# Varying a nanobody against a STAS-like domain

The target is a STAS-like domain-containing protein from Comamonadaceae.

Target sequence: MMSLTQLSLHQLALGPSGQGSALGSRARAVGLRRQVEAALEEGSKVVLDFDGVQATQSFVDELIGVVVLERGPDVLRQVSFKRCSTDMKAIVSFVVSDRAKQHLASLA

Starting nanobody, numbered sequentially along the chain: QVQLQESGGGLVQAGGSLRLSCAASGTGLFTLIMGWYRQAPGKEREFVAAIRFSGSTAYADSVKGRFTISRDNAKNTVYLQMNSLKPEDTAVYYCAVEAYLFSDSRAERYWGQGTQVTVSS

Computed backbone of the complex, before any changes:
Amino acid sequence: MMSLTQLSLHQLALGPSGQGSALGSRARAVGLRRQVEAALEEGSKVVLDFDGVQATQSFVDELIGVVVLERGPDVLRQVSFKRCSTDMKAIVSFVVSDRAKQHLASLA
Amino acid sequence: QVQLQESGGGLVQAGGSLRLSCAASGTGLFTLIMGWYRQAPGKEREFVAAIRFSGSTAYADSVKGRFTISRDNAKNTVYLQMNSLKPEDTAVYYCAVEAYLFSDSRAERYWGQGTQVTVSS
């Protein structure tokens, strides 16, 4: 039996303040990334739910790109990206592919 | 959704070499593992070799030292260099690709249609 960790991004992806939005978004992405990392360490599946979310590339990179860079693309076996718009799918795909290439380069 | 294009099979004399290729294509796809299985007449399909995105490889004991698997991540293409071929290597060789599709958020295994390799004495 595999545990499931679901993170709903629509409640957390938009900061409450316009001035702190970019910095607040990074801090929120780091917090969410730590939850992703904890779930992966436990062998749990992680669901990232993008319903109603239009996140920047930098937010996506901090959230999951860093994880792929550090651990490699095999983490995708435990990660699902739900309810992404077409634009969000393109961003996620690009970030994951780019960081997977960097992970490989770091092993050399 | 995922398309696999295999090439490189054929007839070769024992001791010879062949190089198989398999290219994976599709929208929003990431290839995690690429590899080869083979099936001789009257036998079950058996593992030959696999390579991860990282370059990490695994080989069946019967082919170690003779076959080399490699991949080009930019082209989503896997290659099998088969040297010192023996009649026992005669089989249909199937490309196997485990790919993650972002549209479905799951990794699944896809199979090629197979390419015949025949090694004559």

All structures and binding effects described here are computed predictions, not measurements.

## 1. L32R and S54G

The binder's L32, in CDR1, packs against target P73 and R77, while S54 in CDR2 grazes L104. For L32R with S54G, the model expects binding to fall. No reliable pose emerges. Arginine could be repelled by R77, though the glycine may also contribute.

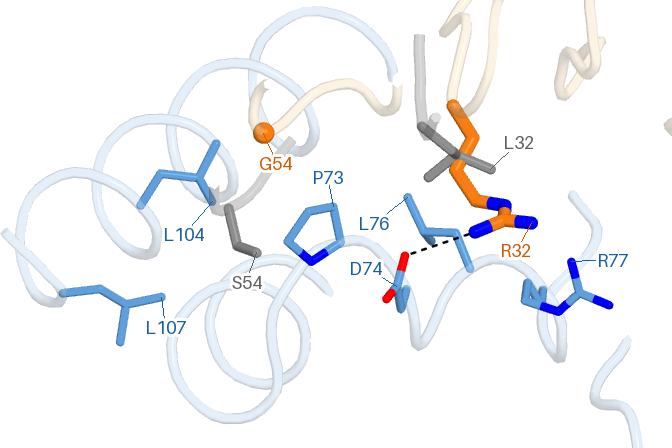
L32R and S54G near target P73, R77 and L104, with old side chains gray, new ones orange and target residues blue. Dashes in these pictures mark polar contacts in a single prediction; the description keeps to bonds found in a majority of the models.

## 2. S54P and Y100T

Binder S54 brushes target L104, and Y100 in CDR3 lightly touches L76, V79 and S80. Swapping them for proline and threonine seems to diminish predicted affinity. The model cannot place this variant with confidence. Proline may strain CDR2, or threonine may lack the ring's reach.

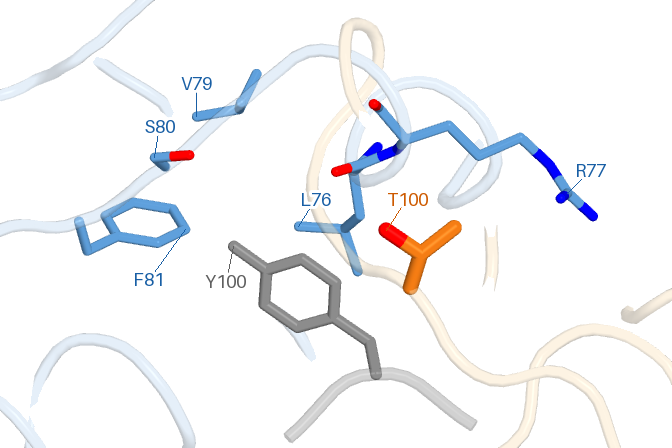
Y100T beside target L76, V79 and S80, with the variant laid onto the earlier pose.

## 3. R52S

R52 in CDR2 forms a salt bridge with target D74. In this binder, R52S is predicted to reduce binding. The pose becomes uncertain, probably because a short, neutral serine cannot replace that charge pair.

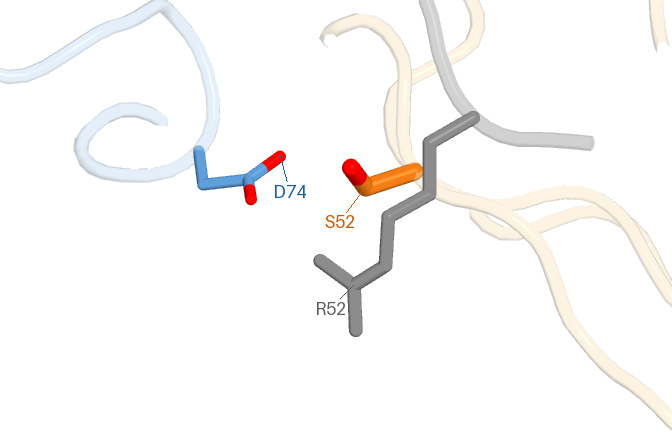
R52S and target D74.

## 4. F30W and E98Q

F30 in CDR1 rests on target L76 and S97, and E98 in CDR3 pairs with R77. The F30W/E98Q variant's modelled engagement with the target likely fades sharply. No convincing complex forms. Glutamine gives up the charge facing R77 and tryptophan may crowd the helices, so either could be responsible.

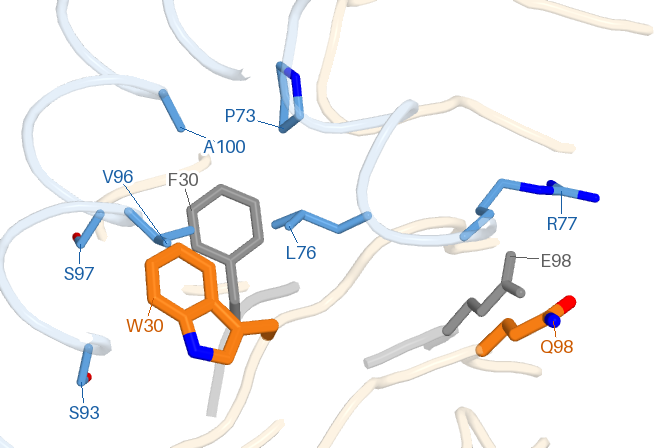
F30W and E98Q with target L76, R77 and S97.

## 5. F102R

F102 in CDR3 packs between target F81, on a strand, and V92, on a helix. For F102R, the model expects binding to fall steeply. It finds no dependable pose, which suggests that this hydrophobic patch accommodates a charge poorly.

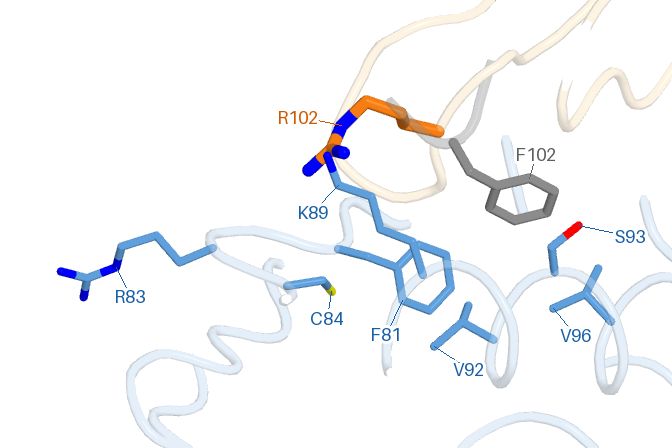
F102R near target F81 and V92, with the variant laid onto the earlier pose.

## 6. F102L

The same binder ring, lying against target F81 and V92, now becomes leucine. F102L seems to diminish predicted affinity greatly. The pose is again unresolved. Hydrophobicity alone is apparently insufficient, and the patch probably needs the size and flat face of phenylalanine.

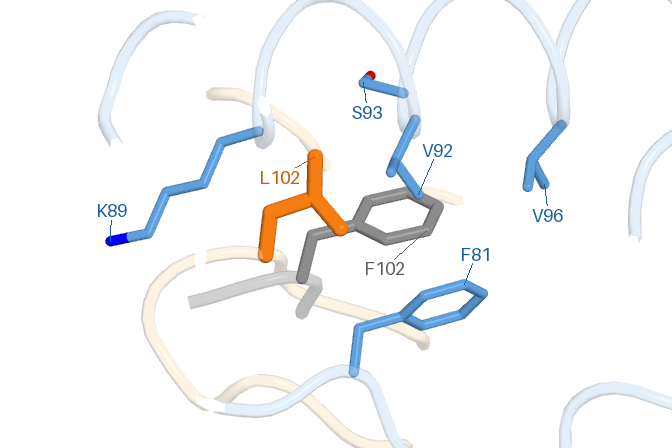
F102L with target F81 and V92.

## 7. F53Y and E108Y

F53 in CDR2 lies on target P73, A100, K101 and L104, whereas E108 in CDR3 makes no lasting contact. In this binder, F53Y with E108Y boosts predicted binding, and the variant becomes the current lead.

Y53 keeps P73, A100 and L104 but no longer packs on K101, and Y108 stays clear of the target. Tyrosine preserves the ring while adding a hydroxyl, but the contacts do not reveal which swap helps.

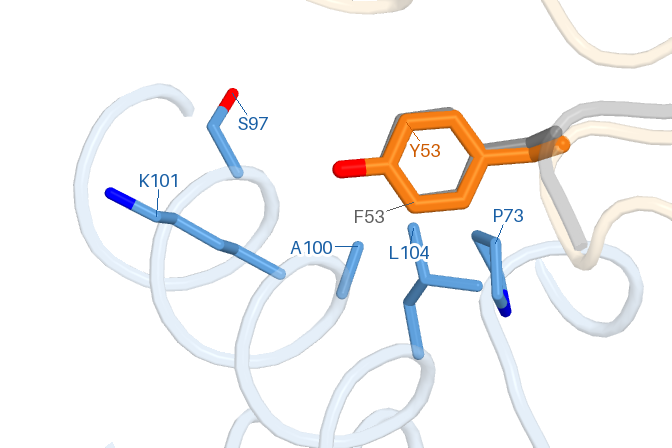
F53Y against target P73, A100, K101 and L104.

## 8. F30I and Y53F

In the current lead, F30 touches target P73, L76, S97 and A100, and Y53 touches P73, A100 and L104. The F30I/Y53F variant's engagement with the target likely fades in the model.

I30 retains only P73, F53 loses A100, and the binder's N73 picks up L104. Isoleucine seems too small to span both helices, although Y53F also removes the hydroxyl, so neither swap is isolated.

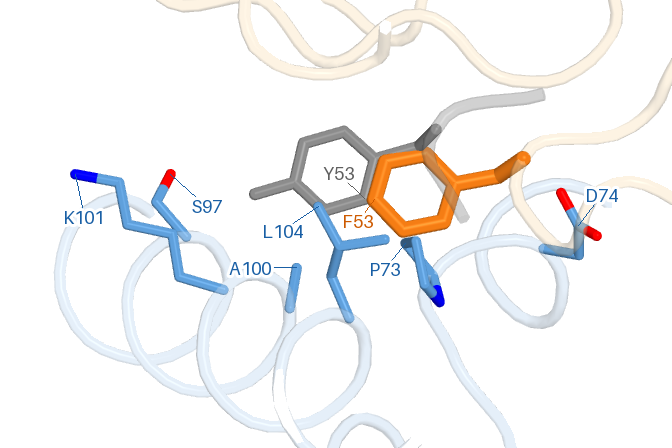
Y53F beside target P73, A100 and L104.

## 9. L32M and E98W

Binder L32 packs on target P73 and R77, and E98 forms a salt bridge with that same arginine. For L32M with E98W, the model expects binding to fall sharply. No trustworthy pose remains. As with E98Q, losing the acid is a plausible cause, but a second swap again clouds the reading.

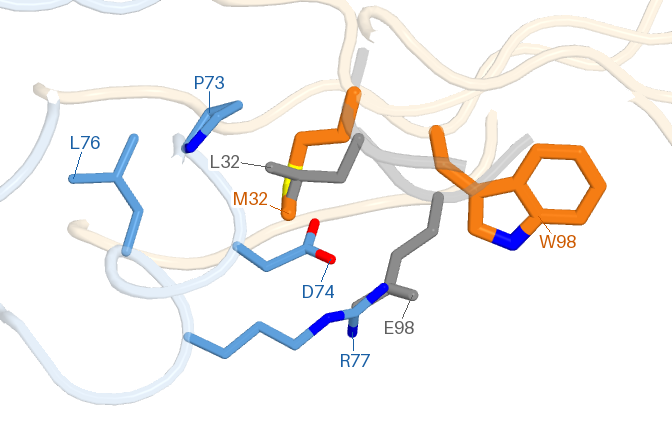
L32M and E98W near target P73 and R77.

## 10. I33K

I33 in CDR1 only skims target R77. I33K seems to enhance predicted affinity, and it is carried into the current lead. The lysine touches R77 just as lightly. The contacts do not explain this gain, which is surprising for a positive charge near an arginine.

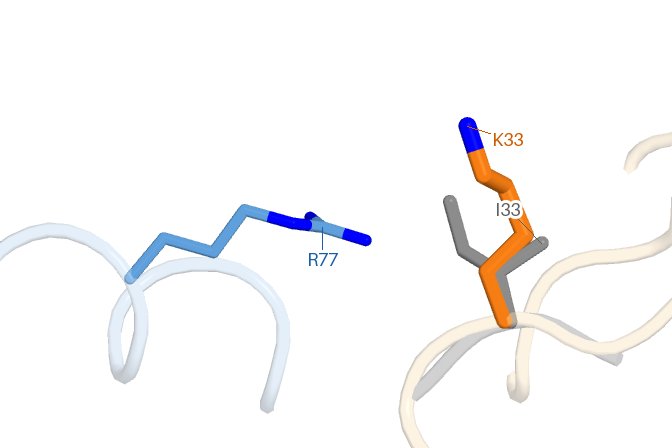
I33K beside target R77.

## 11. L32F

L32 now nestles against target P73, L76 and R77. In this binder, L32F is predicted to reduce binding severely.

F32 keeps L76 and R77 but loses P73. Binder F30 also leaves S97, and the salt bridge from R52 to D74 breaks. The ring is probably too bulky here and pushes neighbouring contacts apart.

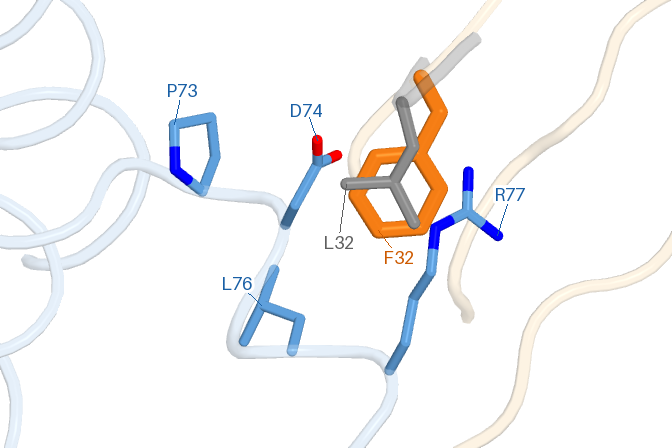
L32F among target P73, D74, L76 and R77.

## 12. L32I and F102S

Binder L32 contacts target P73, L76 and R77, while F102 covers F81, V92, S93 and V96. The L32I/F102S variant's computed engagement likely fades drastically. The model settles on no clear pose. Given the earlier swaps at 102, losing the ring could suffice, leaving the effect of L32I unknown.

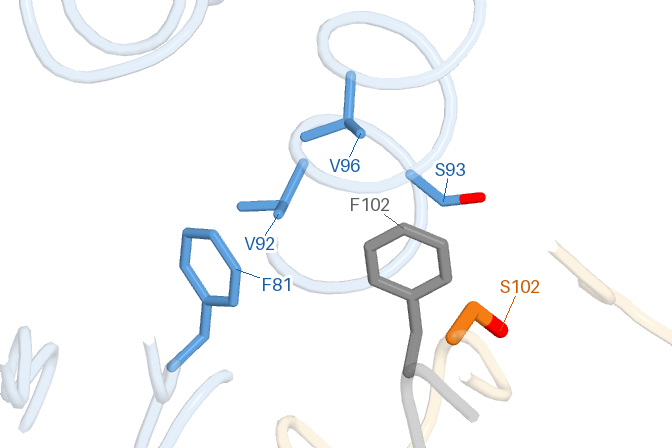
F102S near target F81, V92, S93 and V96, with the variant laid onto the earlier pose.

## 13. G28L and R109K

Neither G28 in CDR1 nor R109 in CDR3 touches the target consistently. For G28L with R109K, the model expects binding to rise, and both swaps join the current lead.

L28 packs on target K89, plausibly along the hydrocarbon part of the lysine, while K109 makes no steady contact. The added packing is an appealing explanation, though G28L is not tested alone.

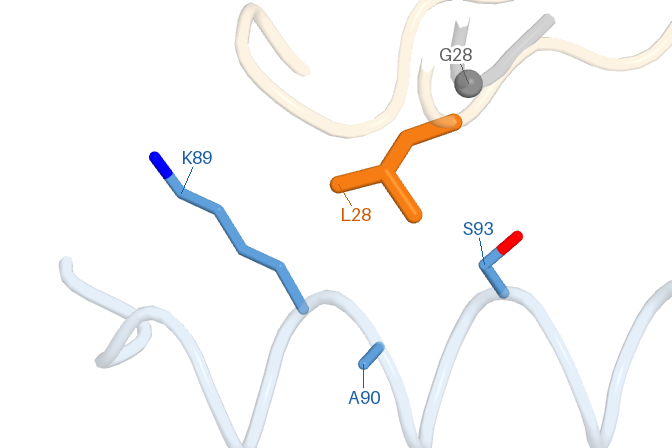
G28L with target K89, A90 and S93.

## 14. T31V and S54A

T31 in CDR1 has no stable target contact, and S54 grazes L104 and L107. T31V with S54A seems to diminish predicted affinity markedly.

V31 still makes no contact and A54 brushes only L104, yet the binder shifts. Its L29 moves onto target L76 and F81, and the L28 backbone hydrogen-bonds to S93. Meanwhile L32 leaves P73 and R77, and R52 parts from D74. Both swaps remove a hydroxyl, which might alter how the loops sit.

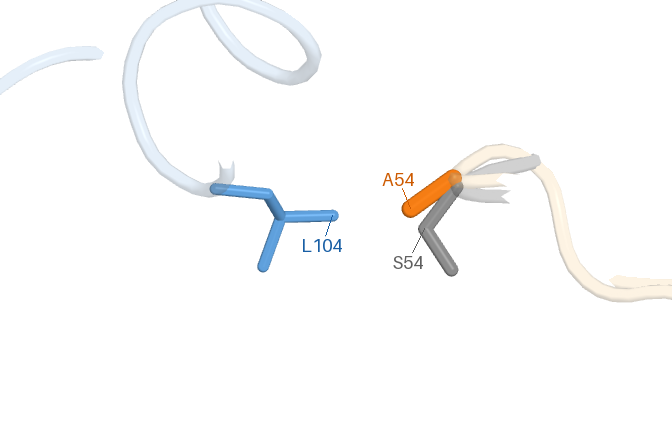
S54A near target L104, with the old binder laid onto the new pose.

## 15. Y100L and S105Q

In CDR3, Y100 packs on target L76 and F81 and hydrogen-bonds to the V79 backbone. S105 lies against S80 and F81, bonding to S80 through its own backbone and also to the backbone of F81. In this binder, Y100L with S105Q greatly reduces predicted binding.

The pose moves. L100 retains only L76, while Q105 packs on K45 and S80 and bonds to the V46 backbone. F102 trades S93 for K89, L32 loses P73, and R52 loses D74. The pair probably undoes the hydrogen bonding that aligns CDR3 with the target strand.

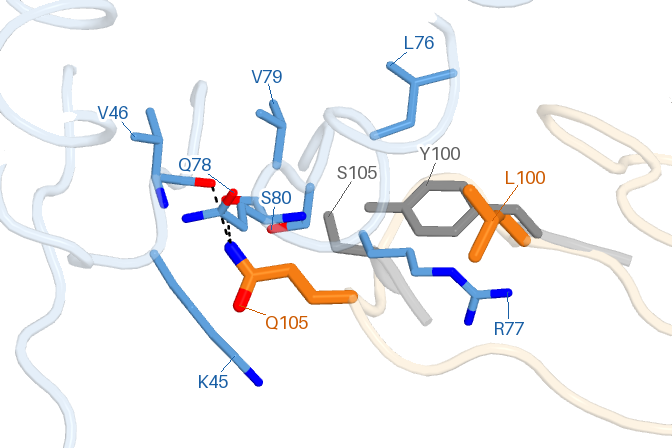
S105Q and Y100L near target K45, V46, L76 and S80, with the old binder laid onto the new pose.

## 16. R52L and Y100H

Binder R52 pairs with target D74, and Y100 engages L76, F81 and the V79 backbone. The R52L/Y100H variant's modelled engagement likely fades a great deal.

In a displaced pose, L52 merely packs on D74 and R77, and H100 skims K45, L76, R77 and S80. L28 gains S93 and F30 gains V96, but F30 and L32 both lose P73. Y53 loses a hydrogen bond to the K101 backbone, and K33 comes close to the like charge of R77. Removing two polar anchors together probably lets the binder slide.

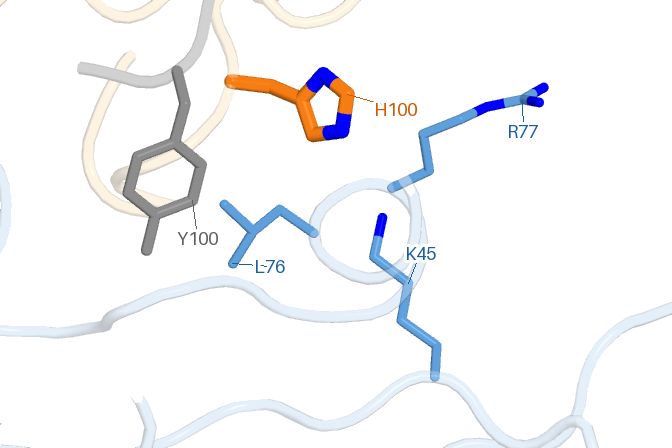
Y100H near target K45, L76 and R77, with the old binder laid onto the new pose.

## 17. A58S

A58 in CDR2 makes no persistent contact with the target. For A58S, the model expects binding to hold, and the current lead keeps its alanine. Serine makes no contact either, so this small change away from the interface appears to be tolerated.

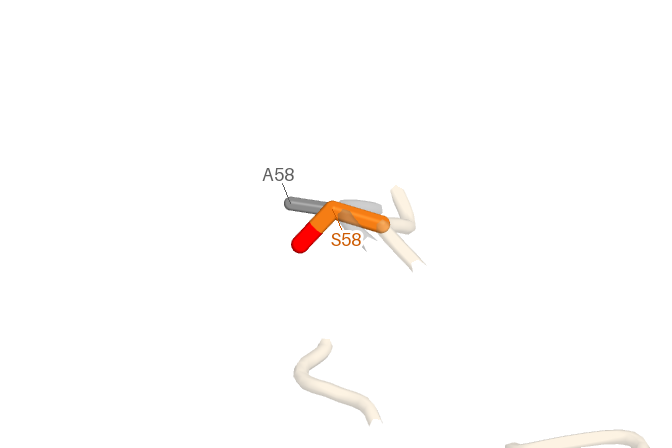
A58S, with no target residue close enough to draw.

## 18. T31V

Binder T31, which has no steady target contact, is now swapped alone. T31V seems to diminish predicted affinity sharply.

V31 remains off the target, but the pose shifts much as it did with S54A present. L29 packs on L76 and F81, and its backbone bonds to S93, while L32 loses P73 and R77 and R52 loses D74. T31V is therefore sufficient for a large predicted loss. Valine is nearly the same shape as threonine, so the hydroxyl may help organise CDR1.

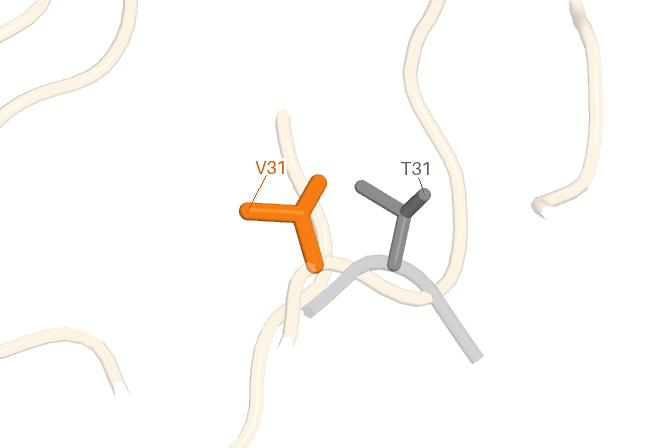
T31V, with no target residue within drawing range.

## What the target wants from a binder

The best design overall is variant 13, carrying G28L, I33K, F53Y, E108Y and R109K. It has a confidently modelled interface and is predicted to bind far better than the start.

Final sequence: QVQLQESGGGLVQAGGSLRLSCAASGTLLFTLKMGWYRQAPGKEREFVAAIRYSGSTAYADSVKGRFTISRDNAKNTVYLQMNSLKPEDTAVYYCAVEAYLFSDSRAYKYWGQGTQVTVSS

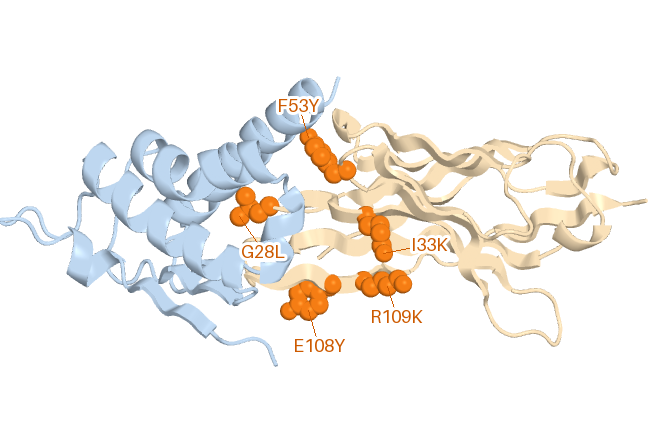
The final complex, with the target pale blue, the binder pale orange and the changed side chains as orange spheres.

The predictions favor aromatic rings on the target's hydrophobic patches. The clearest case is F102, against L76, F81, V92, S93 and V96. F30 covers P73, S97 and A100, and Y53 covers P73, A100 and L104 while bonding to the K101 backbone. Leucine suits position 32, against P73, L76 and R77, and L28 adds packing on K89.

They also favor complementary charges, with R52 facing D74 and E98 facing R77. Along the target strand, tyrosine at 100 and a small serine at 105 supply hydrogen bonds. The evidence for positions 28, 30, 53, 98, 100 and 105 comes only from paired swaps. K33 helps for reasons the contacts leave unclear.

The changes to avoid, by these predictions, are removing the ring at 102, putting a bulky ring at 32, neutralising either salt bridge and taking the hydroxyl from T31, which matters despite having no steady contact with the target.